Biochemist: The target is a YCII-related domain-containing protein from Actinomycetes, and the site is a largely helical surface with an adjoining loop and strand. Its sequence is: MRMAYFAVQYVYSSDAELVARVRPEHRVYLRSLVEAGSLKASGPYVGADRDSALLIFSADNVDQVRALVADDPMSVNDVLDSLTITEWNPLLGVFAS

The starting binder is an antibody Fv: VH: QVQLVQSGAEVKKPGSSVKVSCKASGGTLRNSAISWVRQAPGQGLEWMGRIIFKSGTTNYAQKFQGRVTITADKSTSTAYMELSSLRSEDTAVYYCARSLDLFDGGPPIQIFRVWGQGTAVTVSS VL: DIQMTQSPSSLSASVGDRVTITCRASQSISSLLSWYQQKPGKAPKLLIYAASILRSGVPSRFSGSGSGTDFTLTITSLQPEDFATYYCQQDYSDPVTFGQGTKVEIK

Co-folded model of the target and the binder:
């Protein structure tokens, strides 16, 4: 099986109190994914029009990424307005082989 | 964490209908799909269909098409399953199960992380 | 419809045994397979999703593997609380389908 990278973008609810309430549990979950090797990077966009974030996953296929995102406290607690998952081929930089 | 609480056991006569409720507690079902899965005594699990809460879209297994109706009440975070023209072979425990709608343009992920406690329905003369 | 076939239908085992249950799909389902544990009178409990991802809080003695059509659930050291019926489930296409179940009994 060949691992691939996926760029996931979260768009958070405009309910800032809800987002803030769930964020600690979300960060615990993301740390567990970093330890497992499935999450390579995560962080909020700075200065974006909407509260949003980029997450970089390493997984066998998009179905695994969708399953991992579904387990995120942000998904479980209905904190996301939307998200996108796009397979990403890192040709240059720290993710390139 | 969302929990699912189902209505109580029912005893029904052949030819009648049953309507089972599944109510969320500890959260809402806006980002959810609710599936109904039944289990006859001593038998395996059988998916009947689902409703996607946000859109109201329903999908039914062909075996149940025409007899099952799944509905949702967004204001009470409750899903319902109604099965008509009951027969003795419809005797089973009926579960509701939650999966997530990711709002990513794809279908709901049918991974059932949360289940109701089940509703026993007995169909007998 | 995608038929899910489990083997064996039942097995007897002792505490400490390694148990292997297989699930075969009638066509490729990629990695879109979940495993559930069910005890009598209780709702099913999700153990593994996406073929190999262990749900948080599930003991590490449980593991899953496979892709395509052939999948395996392994319990590496059976404990008293593991005597139950196990089901696989695909969500590759509608209708969602389950395997017929594997009952794990105490020897």
């Amino acid at each position: 099986m060949r691992m691939a990278y996926f760029a996931v973008q979260y768009v958070y609810s405009s309910d800032a109190e809800l987002v803030a309430r769930v964020r600690p549990e979300h960060r615990v979950y993301l740390r567990s994914l970093v330890e497992a090797g499935s999450l390579k990077a995560s962080g909020p966009y700075v200065g974006a029009d909407r509260d949003s974030a980029l997450l970089i996953f390493s997984a066998d296929n998009v179905d695994q990424v969708r399953a991992l995102v579904a387990d995120d406290p942000m998904s479980v607690n209905d904190v996301l307005d939307s998200l996108t998952i796009t397979e990403w081929n890192p040709l240059l930089g720290v993710f390139a082989s | 964490q969302v929990q699912l609480v189902q209505s109580g056991a029912e005893v029904k006569k052949p030819g009648s209908s049953v309507k089972v409720s599944c109510k969320a507690s500890g959260g809402t079902l806006r980002n959810s799909a609710i599936s109904w899965v039944r289990q006859a005594p001593g038998q395996g699990l059988e998916w009947m269909g689902r409703i996607i809460f946000k859109s109201g879209t329903t999908n039914y297994a062909q075996k149940f098409q025409g007899r099952v109706t799944i509905t949702a009440d967004k204001s009470t975070s409750t899903a319902y399953m109604e099965l008509s023209s009951l027969r003795s072979e419809d005797t089973a425990v009926y579960y509701c199960a939650r999966s997530l709608d990711l709002f990513d343009g794809g279908p709901p992920i049918q991974i059932f992380r949360v289940w109701g406690q089940g509703t026993a329905v007995t169909v007998s003369s | 419809d995608i038929q899910m076939t489990q083997s064996p239908s039942s097995l007897s085992a002792s505490v400490g045994d390694r148990v292997t249950i297989t699930c075969r799909a009638s066509q490729s389902i990629s990695s879109l397979l979940s495993w559930y544990q069910q005890k009598p009178g209780k709702a099913p409990k999700l153990l593994i999703y996406a073929a190999s991802i262990l749900r948080s809080g599930v003991p590490s003695r449980f593991s899953g593997s496979g892709s395509g059509t052939d999948f395996t659930l392994t319990i590496t050291s059976l404990q008293p609380e593991d005597f139950a019926t196990y089901y696989c489930q695909q969500d590759y296409s509608d209708p969602v389908t389950f395997g017929q179940g594997t009952k794990v009994e105490i020897k």

How do they meet?

Structural biologist: The third heavy-chain CDR covers target residues Arg66, Ala67 and Ala70, the first reaches Asp78, and the light chain meets Asp63, Leu68 and Asp71. I label binder residues HC or LC, numbered sequentially along each chain; unlabelled residues are the target's. All structures and binding effects here are calculated, and only experiments could confirm them.

Biochemist: Each trial is compared with the best design so far, the reference. What does LC L32K do?

Structural biologist: Predicted affinity increases. The leucine merely rests against Asp63, while lysine keeps that contact and adds a salt bridge. That pairing probably outweighs bringing a positive charge near Arg66. The mutation is carried forward.

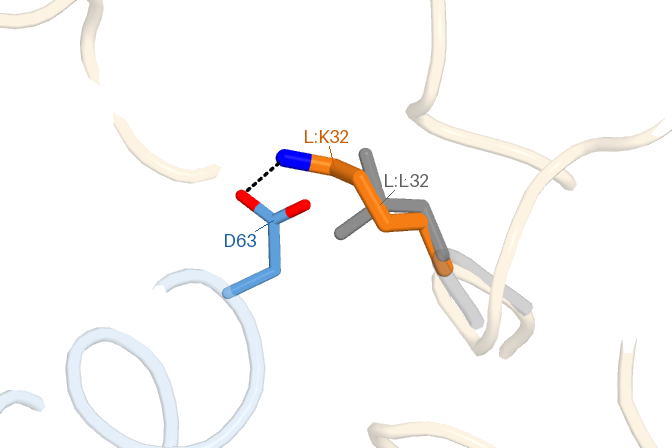
LC L32K beside Asp63, with the old side chain gray, the new one orange and the target blue. Only one of the repeated predictions is pictured each time, with dashes for its possible hydrogen bonds; the text follows the consensus of the predictions, so the two can differ.

Biochemist: And LC D91Y?

Structural biologist: It is disfavored by the calculation, so the aspartate stays. Neither side chain at this position in the third light-chain CDR touches the target consistently, and the contacts don't explain the loss.

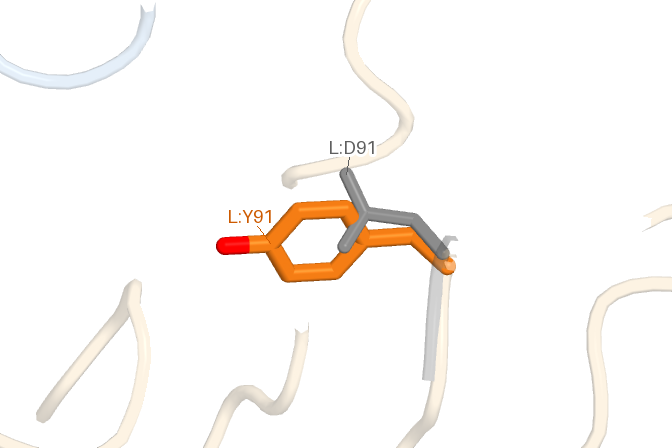
LC D91Y, with no target residue near enough to draw.

Biochemist: What about HC L100I, in the third heavy-chain CDR?

Structural biologist: Predicted affinity increases greatly, making this the reference. Leucine touches Ala70, Ser75 and Val76, but isoleucine touches only Ala70. HC Arg30 also loses a hydrogen bond to the Leu80 backbone, and HC Asp104 its contact with Leu83. Those losses don't account for a gain; perhaps a side chain branching nearer the backbone suits the loop's shape.

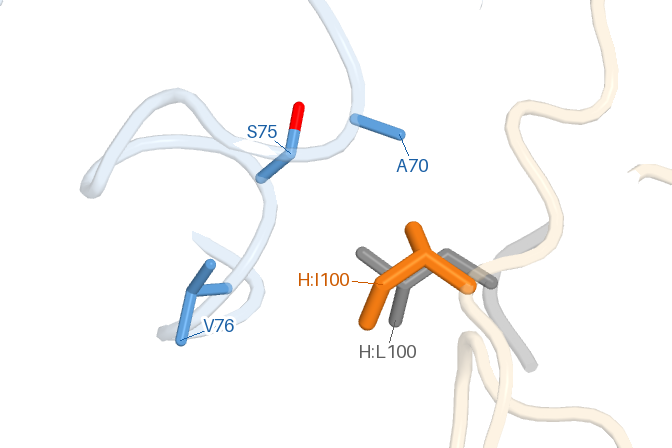
HC L100I with Ala70, Ser75 and Val76.

Biochemist: How does HC I109Y fare, further along that loop?

Structural biologist: It is predicted to be strongly deleterious and is dropped. Isoleucine lies against Arg66, whereas tyrosine meets Ala67 and Ala70 instead. The larger ring apparently cannot supply the same nonpolar support for the arginine.

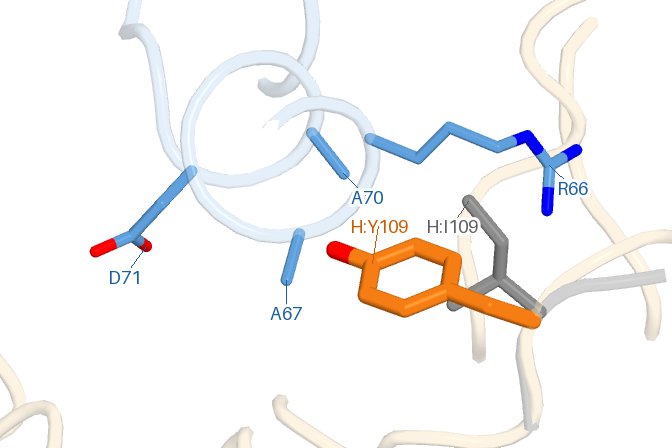
HC I109Y with Arg66, Ala67, Ala70 and Asp71.

Biochemist: What happens with HC L102M?

Structural biologist: Predicted affinity decreases sharply, so leucine remains. Both residues contact Arg66, Val69, Ala70 and Leu83, and HC Asp104 even regains Leu83. The contacts alone give no reason, though branched leucine may fit this largely hydrophobic patch better than flexible methionine.

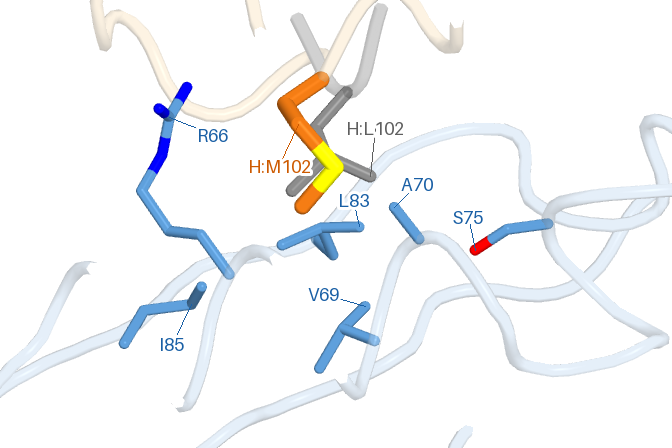
HC L102M among Arg66, Val69, Ala70 and Leu83.

Biochemist: And LC S31D, in the first light-chain CDR?

Structural biologist: That is predicted to be neutral, and the reference stands. Serine only grazes Asn61 and Gln64. Aspartate hydrogen-bonds to both but sits near Asp60, so repulsion may cancel the benefit.

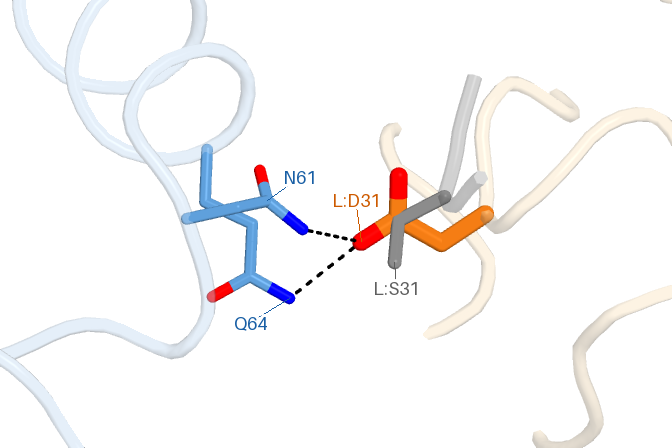
LC S31D with Asn61 and Gln64.

Biochemist: What does HC L102W give?

Structural biologist: The calculation strongly disfavors it, and it is discarded. Where leucine nestles against Val69, Ala70 and Leu83, the tryptophan variant has no reliably predicted arrangement. The ring may be too bulky, but its contacts can't be trusted.

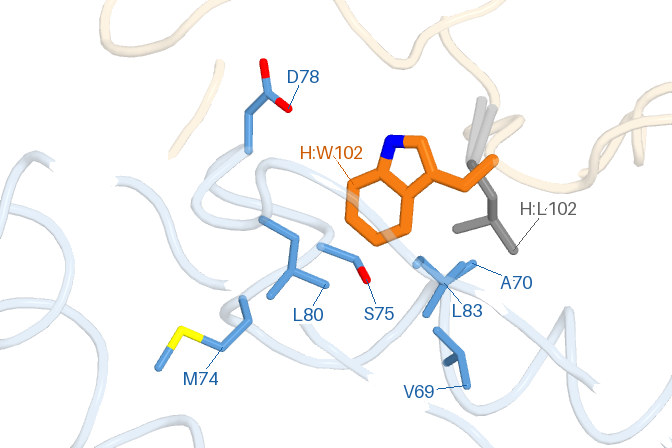
HC L102W with Val69, Ala70, Leu80 and Leu83.

Biochemist: How about HC R113F, near the end of that loop?

Structural biologist: It is predicted to be beneficial and joins the reference. Arginine forms a salt bridge with Asp71 and a hydrogen bond to the Ala67 backbone. Phenylalanine gives up both while still covering Ala70 and Asp71. Meanwhile, HC Asp104 recovers Leu83, and LC Lys32 is no longer close to Arg66. A ring may be less costly to bury here than a charge, although those other shifts could contribute.

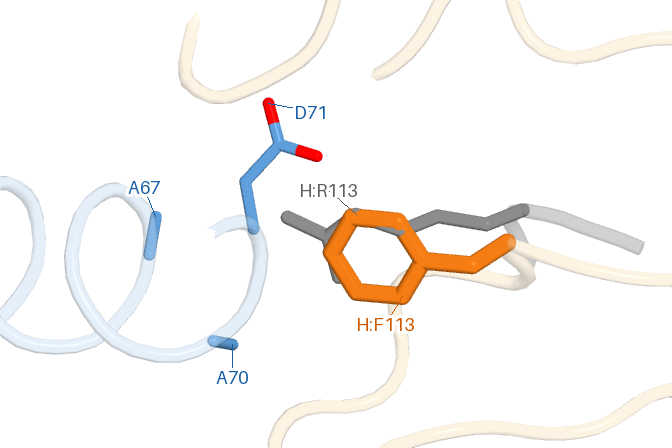
HC R113F with Ala67, Ala70 and Asp71.

Biochemist: And HC F103N, in the same loop?

Structural biologist: Predicted affinity is essentially unchanged, so phenylalanine stays. Its ring only brushes Asp81 and Leu83. Asparagine hydrogen-bonds to the Asp81 backbone and touches Ser82, but HC Thr28 loses its hydrogen bond to Asp78, possibly an even trade.

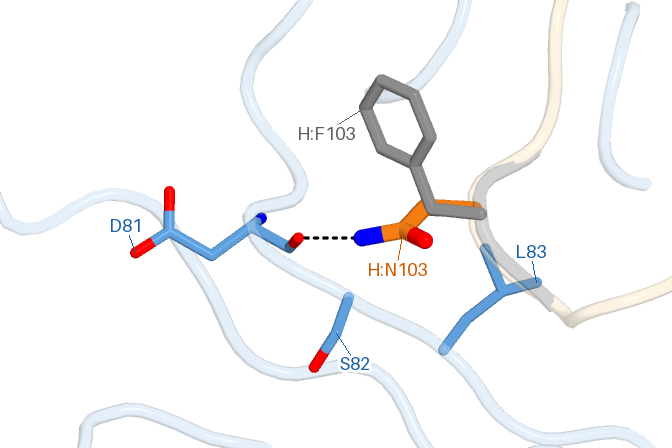
HC F103N with Asp81, Ser82 and Leu83.

Biochemist: What about HC T28V, in the first heavy-chain CDR?

Structural biologist: The calculation has no clear preference, and the mutation isn't kept. Valine is shaped like threonine but lacks the hydroxyl, so the hydrogen bond to Asp78 becomes a simple contact. That bond seems to contribute little.

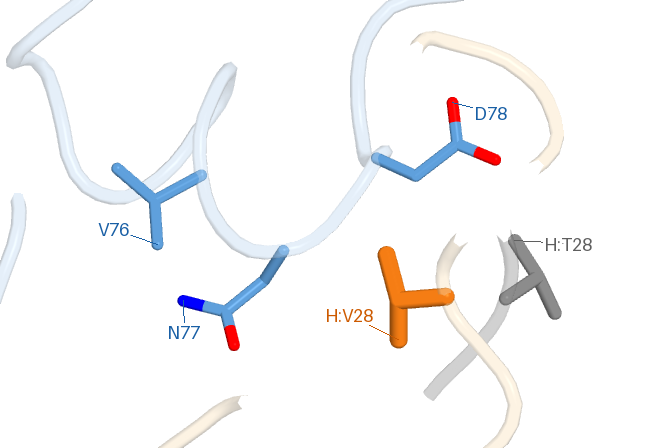
HC T28V with Val76, Asn77 and Asp78.

Biochemist: And nearby HC N31L?

Structural biologist: Predicted affinity decreases, so asparagine is retained. Leucine still touches Asp78 but cannot make asparagine's hydrogen bond to the Ser75 backbone. Among other shifts, LC Lys32 loses its salt bridge with Asp63, while the LC Ala50 backbone gains a hydrogen bond to Gln64. The cost may therefore extend beyond the local bond.

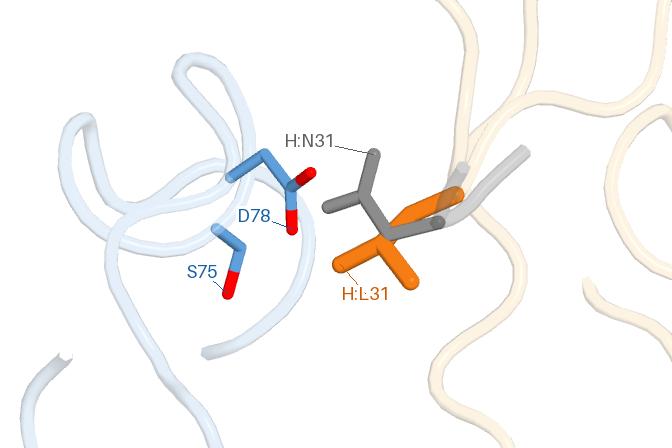
HC N31L with Ser75 and Asp78.

Biochemist: Back in the third heavy-chain CDR, what does HC G106L do?

Structural biologist: It is predicted to be neutral and isn't adopted. Glycine hardly reaches Arg66, while leucine leans against it, but the extra contact appears to bring no net gain.

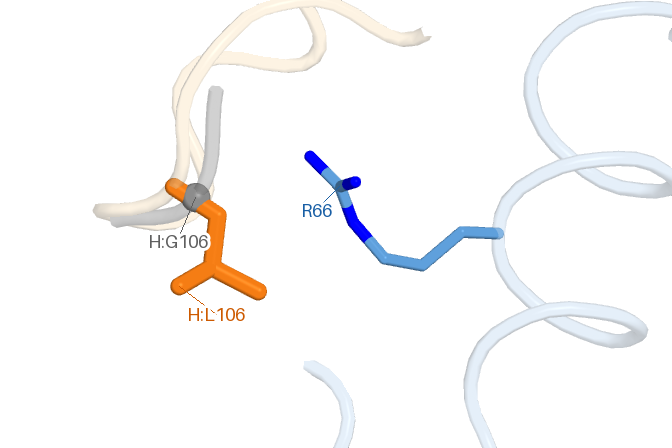
HC G106L beside Arg66.

Biochemist: How does HC D104E turn out?

Structural biologist: It is strongly disfavored by the calculation, and aspartate stays. Aspartate forms a salt bridge with Arg66 and touches Leu83; glutamate, one methylene longer, holds no lasting target contact. HC Leu102 also loses Arg66, and HC Asn31 exchanges its bond to Ser75 for bonds to Asp78 and the Leu80 backbone. Charge alone seems insufficient without the proper reach.

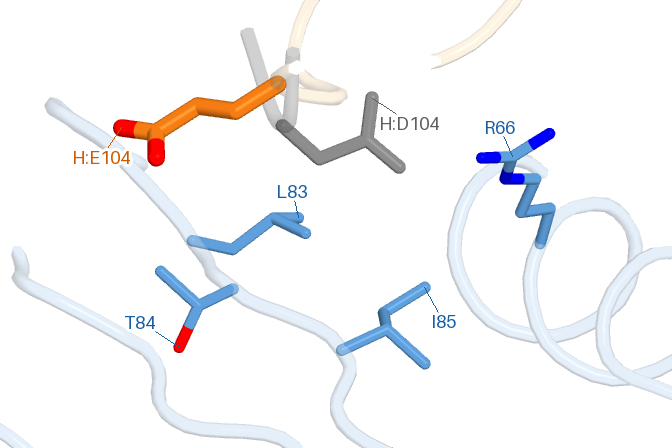
HC D104E with Arg66, Leu83, Thr84 and Ile85.

Biochemist: And HC G106S?

Structural biologist: Predicted affinity holds about level, leaving the reference as it is. Serine, like glycine, only skims Arg66. Together with the leucine trial, this suggests a tolerant position.

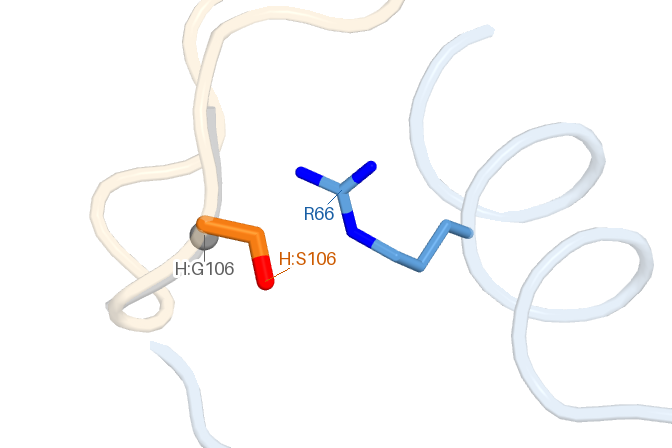
HC G106S beside Arg66.

Biochemist: What about LC Y49K, in the framework?

Structural biologist: It is predicted to be deleterious and is set aside. Both residues contact Ala67 and Asp71, and lysine replaces tyrosine's hydrogen bond to Asp71 with a salt bridge. Even new light-chain hydrogen bonds to Asn61 and Gln64 don't compensate. The broad, rigid ring probably covers this helix better.

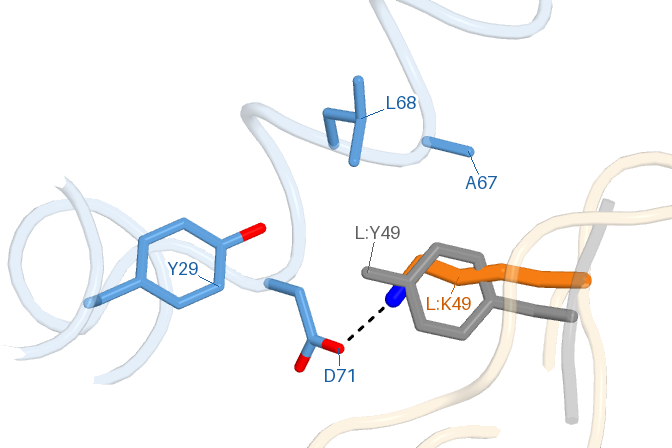
LC Y49K with Tyr29, Ala67, Leu68 and Asp71.

Biochemist: Which design comes out best?

Structural biologist: The one combining HC L100I/R113F with LC L32K. Its predicted affinity is far above the start's, and its interface is modelled with confidence. Its sequences are: VH: QVQLVQSGAEVKKPGSSVKVSCKASGGTLRNSAISWVRQAPGQGLEWMGRIIFKSGTTNYAQKFQGRVTITADKSTSTAYMELSSLRSEDTAVYYCARSIDLFDGGPPIQIFFVWGQGTAVTVSS VL: DIQMTQSPSSLSASVGDRVTITCRASQSISSKLSWYQQKPGKAPKLLIYAASILRSGVPSRFSGSGSGTDFTLTITSLQPEDFATYYCQQDYSDPVTFGQGTKVEIK

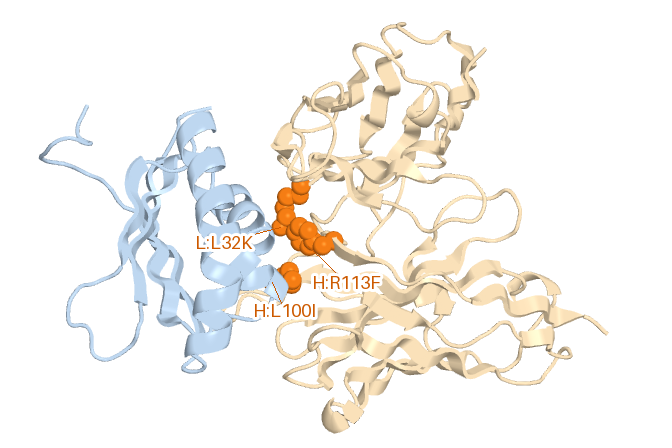
The final complex, with the target pale blue, the binder pale orange and the mutated side chains as orange spheres.

Biochemist: So what does this target want from a binder?

Structural biologist: The predictions favor closely fitted nonpolar side chains over the helix bearing Arg66 and Ala70: HC Ile100, HC Leu102, HC Ile109 and HC Phe113. Around them, they favor well-placed polar partners: short, acidic HC Asp104 for Arg66, positive LC Lys32 for Asp63, and the HC Asn31 amide for the Ser75 backbone. Beside Asp71, aromatic HC Phe113 and LC Tyr49 are preferred to the salt-bridging alternatives tried.

Added contacts at HC positions 103 and 106 or LC position 31 bring no clear predicted gain. Above all, the calculations advise against lengthening or enlarging HC Leu102, HC Asp104 or HC Ile109, even when the substitution looks conservative.